Designing a minibinder against a DUF4268 protein

The starting design is a helical, 88-residue minibinder set against helices of a DUF4268 domain-containing protein from Flavobacteriales. All structures here are computed, and every verdict on binding is drawn from those models rather than measured.

Target sequence: MFSKEESKRLTKLFWTSFGKYMGKHQSSLGKNIKWVNYKTGLKDIYFRLKADSKTADISIEIQHKDDGIRELFYDQFLELKTIFTSMVGEWIWEKEVYNQHGQKISRIYIPIEGKVNIYIKDTWKECFEFFEQNIVPLDEFWSEFNEIFKQLEK

Starting design: DLMDIIKDVKKMSKKKRIELMKIVLEKGIKIGALNEIQLKLFKDIVENPDKWAKKDPKVAAMLLAIIAQKDPKLIDEIAKEAKKILNQ

A model of the two together, with the target as the first chain:
Amino acid sequence: MFSKEESKRLTKLFWTSFGKYMGKHQSSLGKNIKWVNYKTGLKDIYFRLKADSKTADISIEIQHKDDGIRELFYDQFLELKTIFTSMVGEWIWEKEVYNQHGQKISRIYIPIEGKVNIYIKDTWKECFEFFEQNIVPLDEFWSEFNEIFKQLEK
Amino acid sequence: DLMDIIKDVKKMSKKKRIELMKIVLEKGIKIGALNEIQLKLFKDIVENPDKWAKKDPKVAAMLLAIIAQKDPKLIDEIAKEAKKILNQ
């Protein structure tokens, strides 16, 4: 069992270490990207990397409060599902789920198959590889296809 | 193959790419593949190519991807048109 102070230290070290791990990658635009805190360029659409003491996942979260707007953006992702799957992989598509705050969102995600514990360094490498294997193709997909989403925002 | 067509489209000159996009847009309209926002975007590219100079290869890829998902048989037709245009 870890103290609160040790848990905070390991969490910070985990994400700092992941950031360093990803330092070998540059964006397709040749810019430094903050992989841990990815900026999609759109309001209420986030690419999230999550890890805790049990599991990890990478997700696209669509968080617009208005159901009609949220579903419009989700449906636009659906219209690109075939190319998304080809470029990124077979993910789980959820038009409607509730997050930990009780907010209704849309989500497209994939969890790690192995066990990860952010407090056990021996599990970190597999988690970093999982994140890398998914976020790099996702960035490539987004770089190619974000324009139609920007038009929806207008 | 959709990715091969996308690669070919990106290698095209702007003039040839717009020519192909007109053909693909017409096919997409015929099968009802495009919503109002998509139609407005794709028509704007075809009608105002200078406005979209930096982005038109990516917008063309988006149009192809949407249509490929709706009617995969059209991809073979489009591949033939793309090769024809590239050989001109």
């Amino acid at each position: 069992m870890f103290s609160k102070e040790e848990s905070k230290r390991l969490t910070k070290l985990f994400w700092t270490s992941f950031g360093k791990y990803m330092g070998k990658h540059q964006s397709s635009l040749g810019k430094n990207i903050k992989w841990v805190n990815y900026k999609t360029g759109l309001k209420d659409i986030y690419f999230r990397l999550k890890a805790d003491s049990k599991t990890a996942d990478i997700s696209i979260e669509i968080q617009h409060k208005d159901d009609g707007i949220r579903e419009l953006f989700y449906d636009q992702f659906l219209e690109l599902k075939t190319i998304f799957t080809s470029m990124v992989g077979e993910w789980i598509w959820e038009k409607e789920v509730y997050n930990q705050h009780g907010q209704k969102i849309s989500r497209i995600y994939i969890p790690i198959e192995g066990k990860v514990n952010i407090y056990i360094k021996d599990t970190w490498k597999e988690c970093f590889e999982f994140f890398e294997q998914n976020i790099v193709p996702l960035d490539e997909f987004w770089s190619e296809f974000n324009e139609i989403f920007k038009q929806l925002e207008k | 193959d959709l990715m091969d067509i996308i690669k070919d489209v990106k290698k095209m000159s702007k003039k040839k790419r717009i020519e192909l996009m007109k053909i693909v847009l017409e096919k997409g309209i015929k099968i009802g593949a495009l919503n109002e926002i998509q139609l407005k975007l794709f028509k704007d590219i075809v009608e105002n190519p200078d406005k979209w100079a930096k982005k038109d290869p990516k917008v063309a890829a988006m149009l192809l991807a949407i249509i490929a998902q709706k009617d995969p048989k059209l991809i073979d037709e489009i591949a033939k048109e793309a090769k024809k245009i590239l050989n001109q």

Binder helix 4 runs across the site, from K55, which pairs with target E147, through M62 and A65, which touch target F145, to Q69, which hydrogen-bonds around target T82. Helix 3 reaches target Q76, E79, I148, Q151 and L152, while helix 1 meets target I83 and E144. Each round changes the binder's baseline, the best design so far.

Round 1. What does I37→F do in helix 3? Prediction: binding is much stronger. Isoleucine touches only target L152, whereas phenylalanine spans I148, Q151 and L152, and binder W52 also gains contact with that glutamine. The broad ring probably buries more of this largely nonpolar patch. This design becomes the baseline.

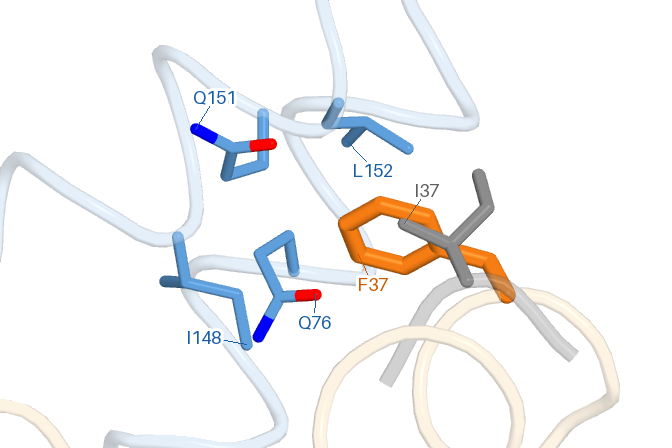
I37→F beside target I148, Q151 and L152, with the old side chain gray, the new one orange and target residues blue. The close-ups each come from a single predicted structure, whose polar contacts are dashed; the text goes by what most predictions agree on, which may be fewer bonds.

Round 2. How do L2→E and K55→E fare together? Prediction: they are very harmful, leaving no reliable pose. Binder L2 only grazes target I83, but K55 forms a salt bridge with target E147. Reversing that charge plausibly turns attraction into repulsion, though neither change is tested alone.

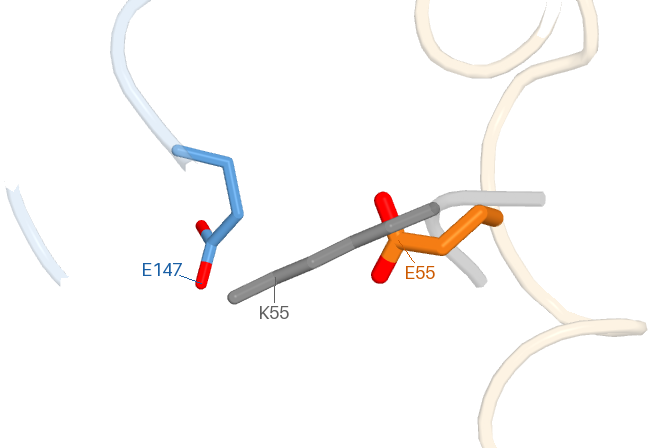
K55→E near target E147, overlaid on the earlier pose.

Round 3. What about I23→E, Q38→R and K58→S? Prediction: binding is far weaker, and the binder's placement becomes uncertain. Binder Q38 hydrogen-bonds to target E79, and K58 to the backbone of target S143, which a short serine may not reach. I23 has no consistent target contact, so a charge there might instead disturb the binder's fold.

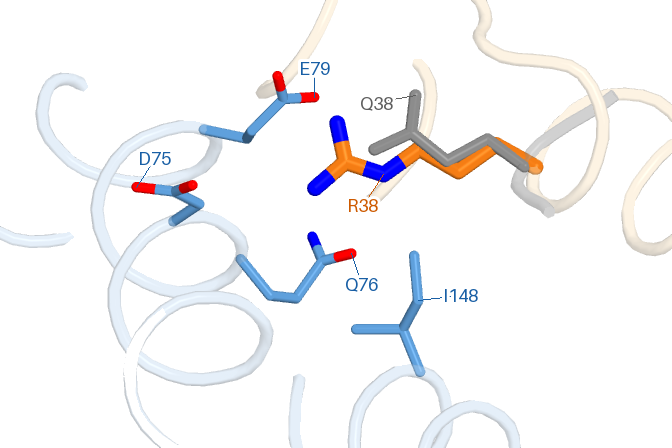
Q38→R near target Q76 and E79, overlaid on the earlier pose.

Round 4. Suppose we make F37→Y, F42→H and K55→M? Prediction: the set is very harmful, and no convincing complex forms. Both binder phenylalanines lie against target I148, so more polar rings may be costly to bury. Methionine also cannot form a salt bridge with target E147.

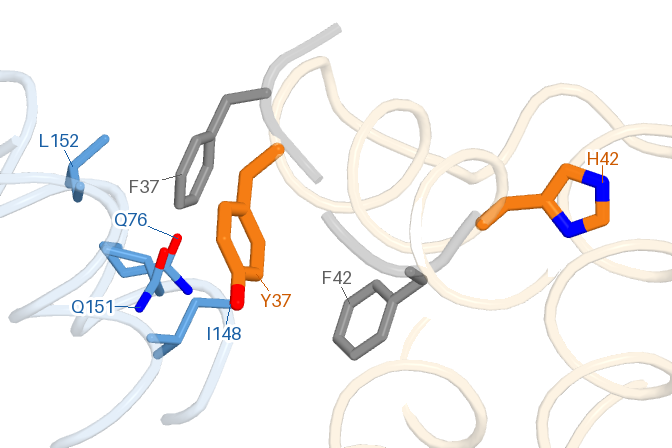
F37→Y and F42→H near target I148, Q151 and L152, overlaid on the earlier pose.

Round 5. What follows from K55→L, I66→F and K70→S in helix 4? Prediction: binding weakens sharply, with no dependable pose. The two lysines supply salt bridges to target E147 and E79, and neither replacement is charged. Binder I66 only brushes target L80 and its neighbors, where a ring may not fit.

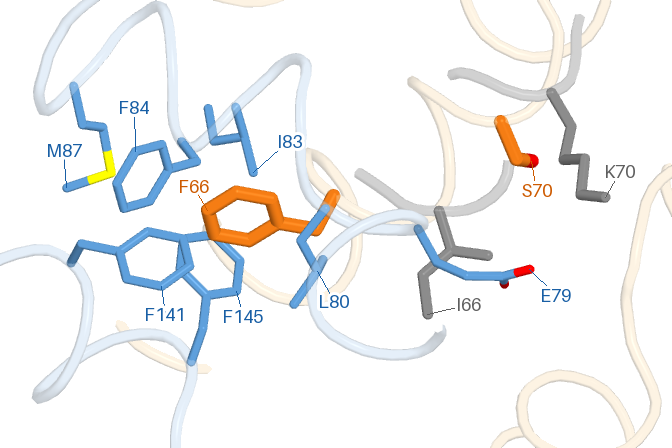
I66→F and K70→S near target E79 and L80, overlaid on the earlier pose.

Round 6. And F42→L, Q69→I and K70→R? Prediction: these are strongly harmful, and docking becomes uncertain. Binder Q69 hydrogen-bonds to the backbone of target L78, K81 and T82, which an isoleucine side chain cannot do. That is a likely cost, although leucine may also cover target I148 less well. Arginine preserves the charge facing target E79.

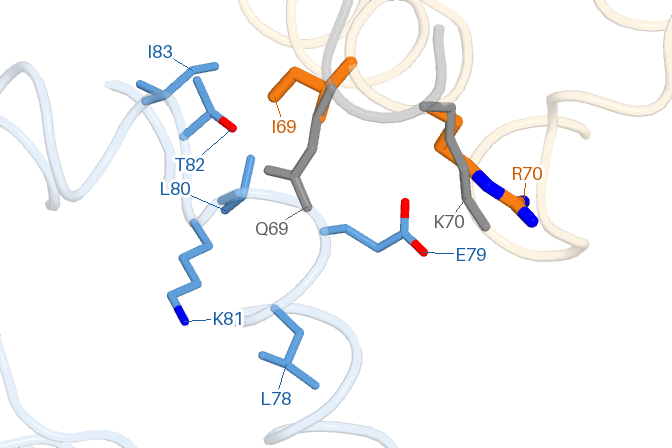
Q69→I and K70→R beside target L78 through I83.

Round 7. What does A61→E do alone? Prediction: binding is far weaker, without a trustworthy pose. The binder's alanine sits just at the edge of contact with target E144 and F145. Glutamate probably crowds this spot while bringing like charges together.

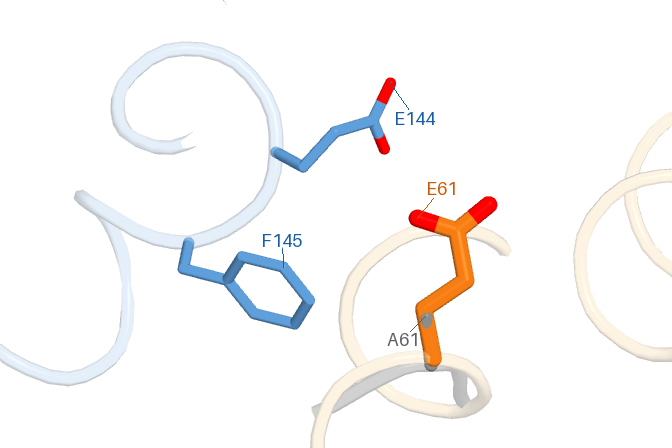
A61→E beside target E144 and F145.

Round 8. How about S13→N, I66→E and Q69→T? Prediction: the trio is very harmful, and the binder finds no settled position. Binder S13 lies in a loop with no regular target contact. Glutamate at 66 would put a charge near target E79 and nonpolar L80, while threonine may be too short for the backbone bonds that Q69 makes.

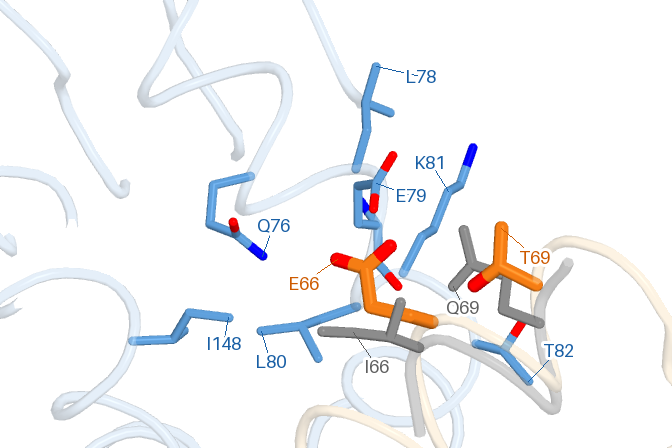
Q69→T and I66→E near target E79, L80 and T82, overlaid on the earlier pose.

Round 9. What happens with L2→S, F37→W and K55→N? Prediction: binding is much weaker, and the pose is unreliable. Tryptophan may be too large for the space against target I148, Q151 and L152. But the salt bridge to target E147 is removed as well, as is the leucine near target I83, so the ring cannot be singled out.

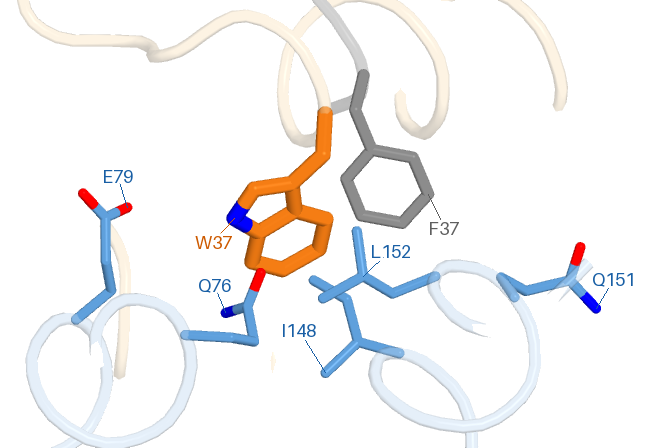
F37→W near target I148, Q151 and L152, overlaid on the earlier pose.

Round 10. Where do Q38→V, L41→M and K55→S lead? Prediction: they are severely harmful, yielding no credible pose. Valine cannot hydrogen-bond to target E79, and serine gives up the charge facing target E147. Methionine, replacing a leucine against target I148 and Q151, is chemically the mildest change.

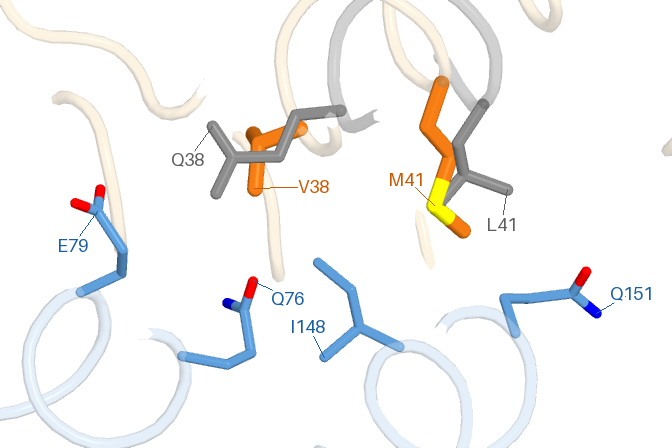
L41→M and Q38→V beside target Q76, E79, I148 and Q151.

Round 11. What do M62→S and Q69→N do? Prediction: binding is stronger. Asparagine keeps the amide and the bonds to target T82, exchanging backbone partners L78 and K81 for E79. Serine retains target I148 but loses F145 and E147. Binder M3, V59 and A61 gain contacts with target M87, E147 and E144 respectively, while K70 loses its salt bridge and K58 stops leaning on target E144. The shorter side chains may let the binder settle differently. Both enter the baseline.

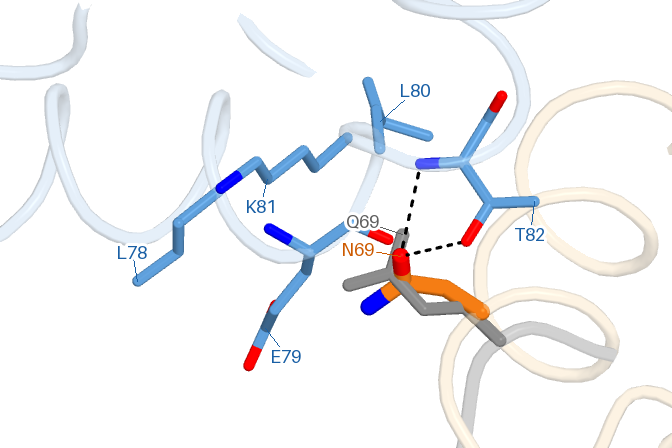
Q69→N beside target L78 through T82.

Round 12. Now consider L2→F, K58→E and A61→R: what results? Prediction: the combination is very harmful. Yet binder R61 forms a salt bridge with target E144, F2 reaches target F145, and E58 hydrogen-bonds to target N146. Against that, E58 sits near the like charge of target E147, and binder M3 loses target I83 and M87. Repulsion and crowding may outweigh the added contacts.

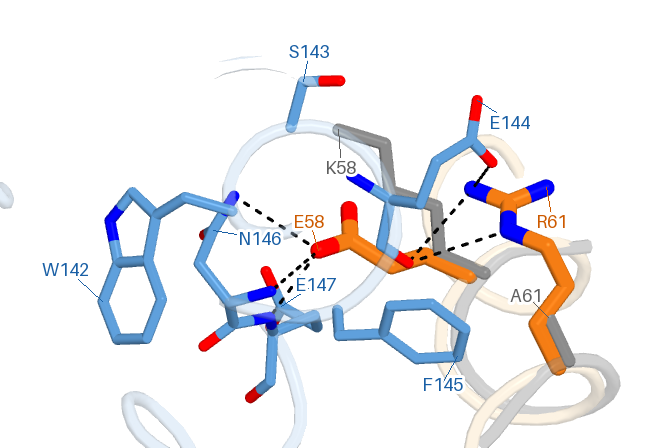
K58→E and A61→R beside target S143 through E147.

Round 13. What is the effect of Q38→E, I45→V and V59→L? Prediction: together they are helpful. Binder L59 adds target I148 to its contact with E147, and binder F42 regains I148. Position 45 has no steady target contact before or after. E38 keeps a hydrogen bond to target Q76 but loses the one to E79, now a neighboring like charge. Better packing may compensate, but the contacts do not settle the cause. All three join the baseline.

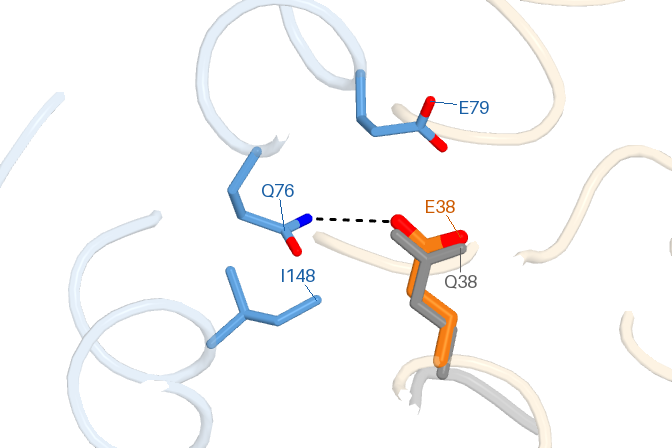
Q38→E beside target Q76, E79 and I148.

Round 14. How do E38→Y, L41→E and A65→S compare? Prediction: binding is far weaker, with no stable placement. Tyrosine adds bulk beside target Q76, glutamate puts charge against target I148, and serine brings a hydroxyl to target I83 and F145. The last two probably suit those nonpolar surfaces poorly.

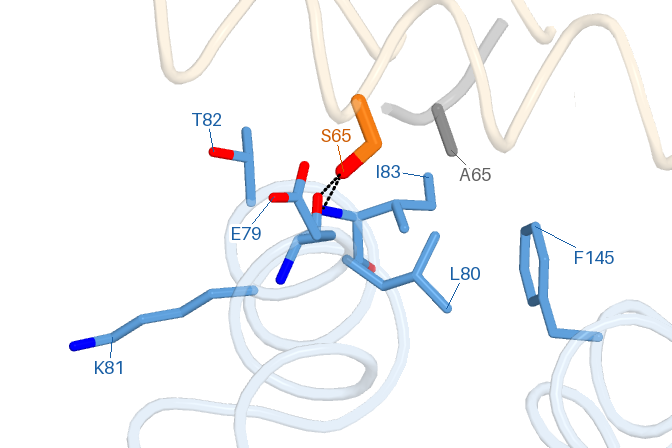
A65→S near target I83 and F145.

Round 15. What of L59→M and A61→G? Prediction: the pair is harmless, with no clear gain. Methionine keeps target E147, but both it and binder S62 lose contact with target I148. Glycine gives up target E144 and just skims F145. Those contacts seem dispensable here. The baseline stays.

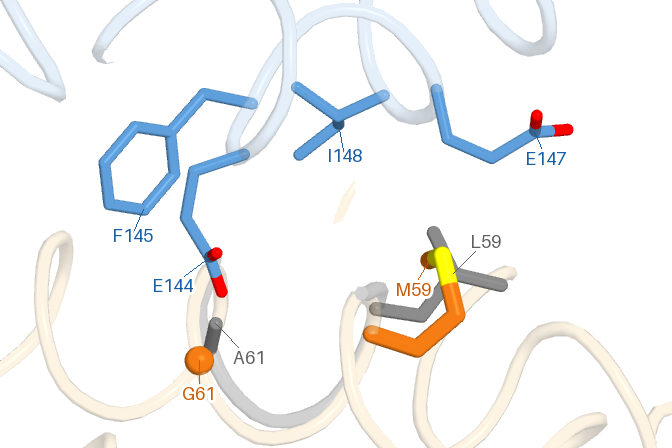
L59→M and A61→G beside target E144, F145, E147 and I148.

Round 16. Does K55→R matter? Prediction: binding is essentially unchanged. Arginine keeps the salt bridge and packing with target E147, though it approaches positive target K154 and binder L59 loses target I148. Either positive side chain appears to serve, and the baseline keeps lysine.

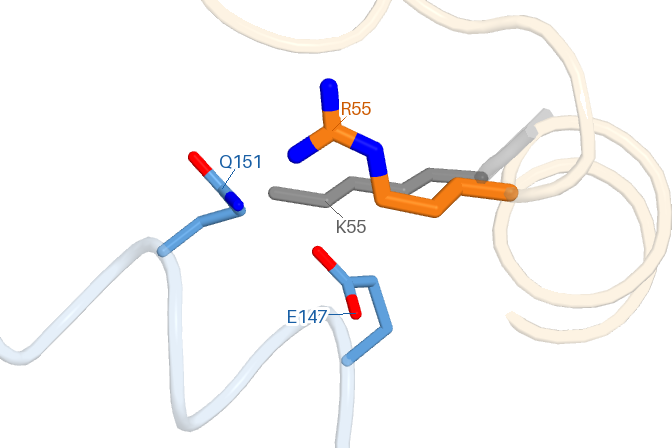
K55→R beside target E147 and Q151.

Round 17. What comes of I6→K, F42→I and N69→R? Prediction: they are highly harmful, and no clear pose emerges. Arginine is probably too long for asparagine's bonds to the backbone of target L78, E79 and T82. Lysine at 6 also brings charge near target F145, and isoleucine replaces the ring against target I148.

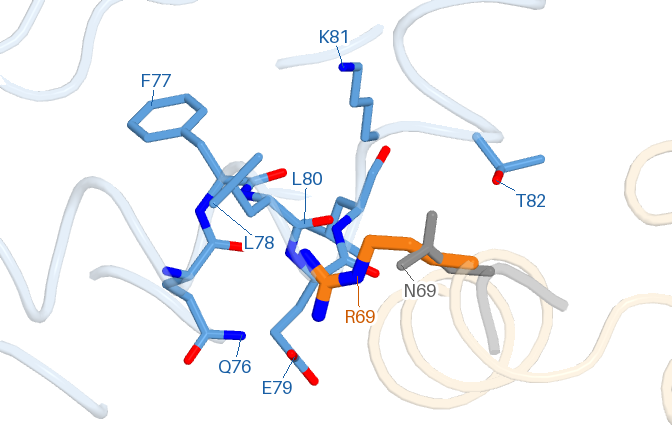
N69→R near target L78 through T82, overlaid on the earlier pose.

The best design comes from round 13 and carries I37→F, Q38→E, I45→V, V59→L, M62→S and Q69→N. Its modelled interface is confident, and its predicted binding is much stronger than the starting design's.

Final design: DLMDIIKDVKKMSKKKRIELMKIVLEKGIKIGALNEFELKLFKDVVENPDKWAKKDPKLAASLLAIIANKDPKLIDEIAKEAKKILNQ

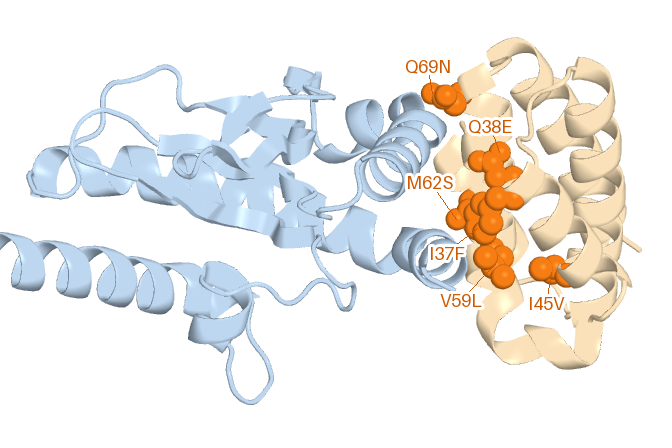
The final complex, with the target pale blue, the binder pale orange and side chains that differ from the start as orange spheres.

So what does this target want? The predictions favor nonpolar cover over target I148, Q151 and L152, most clearly from phenylalanine at binder position 37, supported by L41 and F42. Binder M3 and A65 provide similar cover at target I83. They also favor an amide at 69 to bond with the backbone around target T82, glutamine or glutamate at 38 for target Q76, lysine or arginine at 55 opposite target E147, and a small residue at 61.

The clearest thing to avoid is glutamate at 61. Losing the positive charge at 55 or 58, losing the amide at 69, and replacing either ring at 37 or 42 also accompany much weaker predicted binding, though always alongside other changes.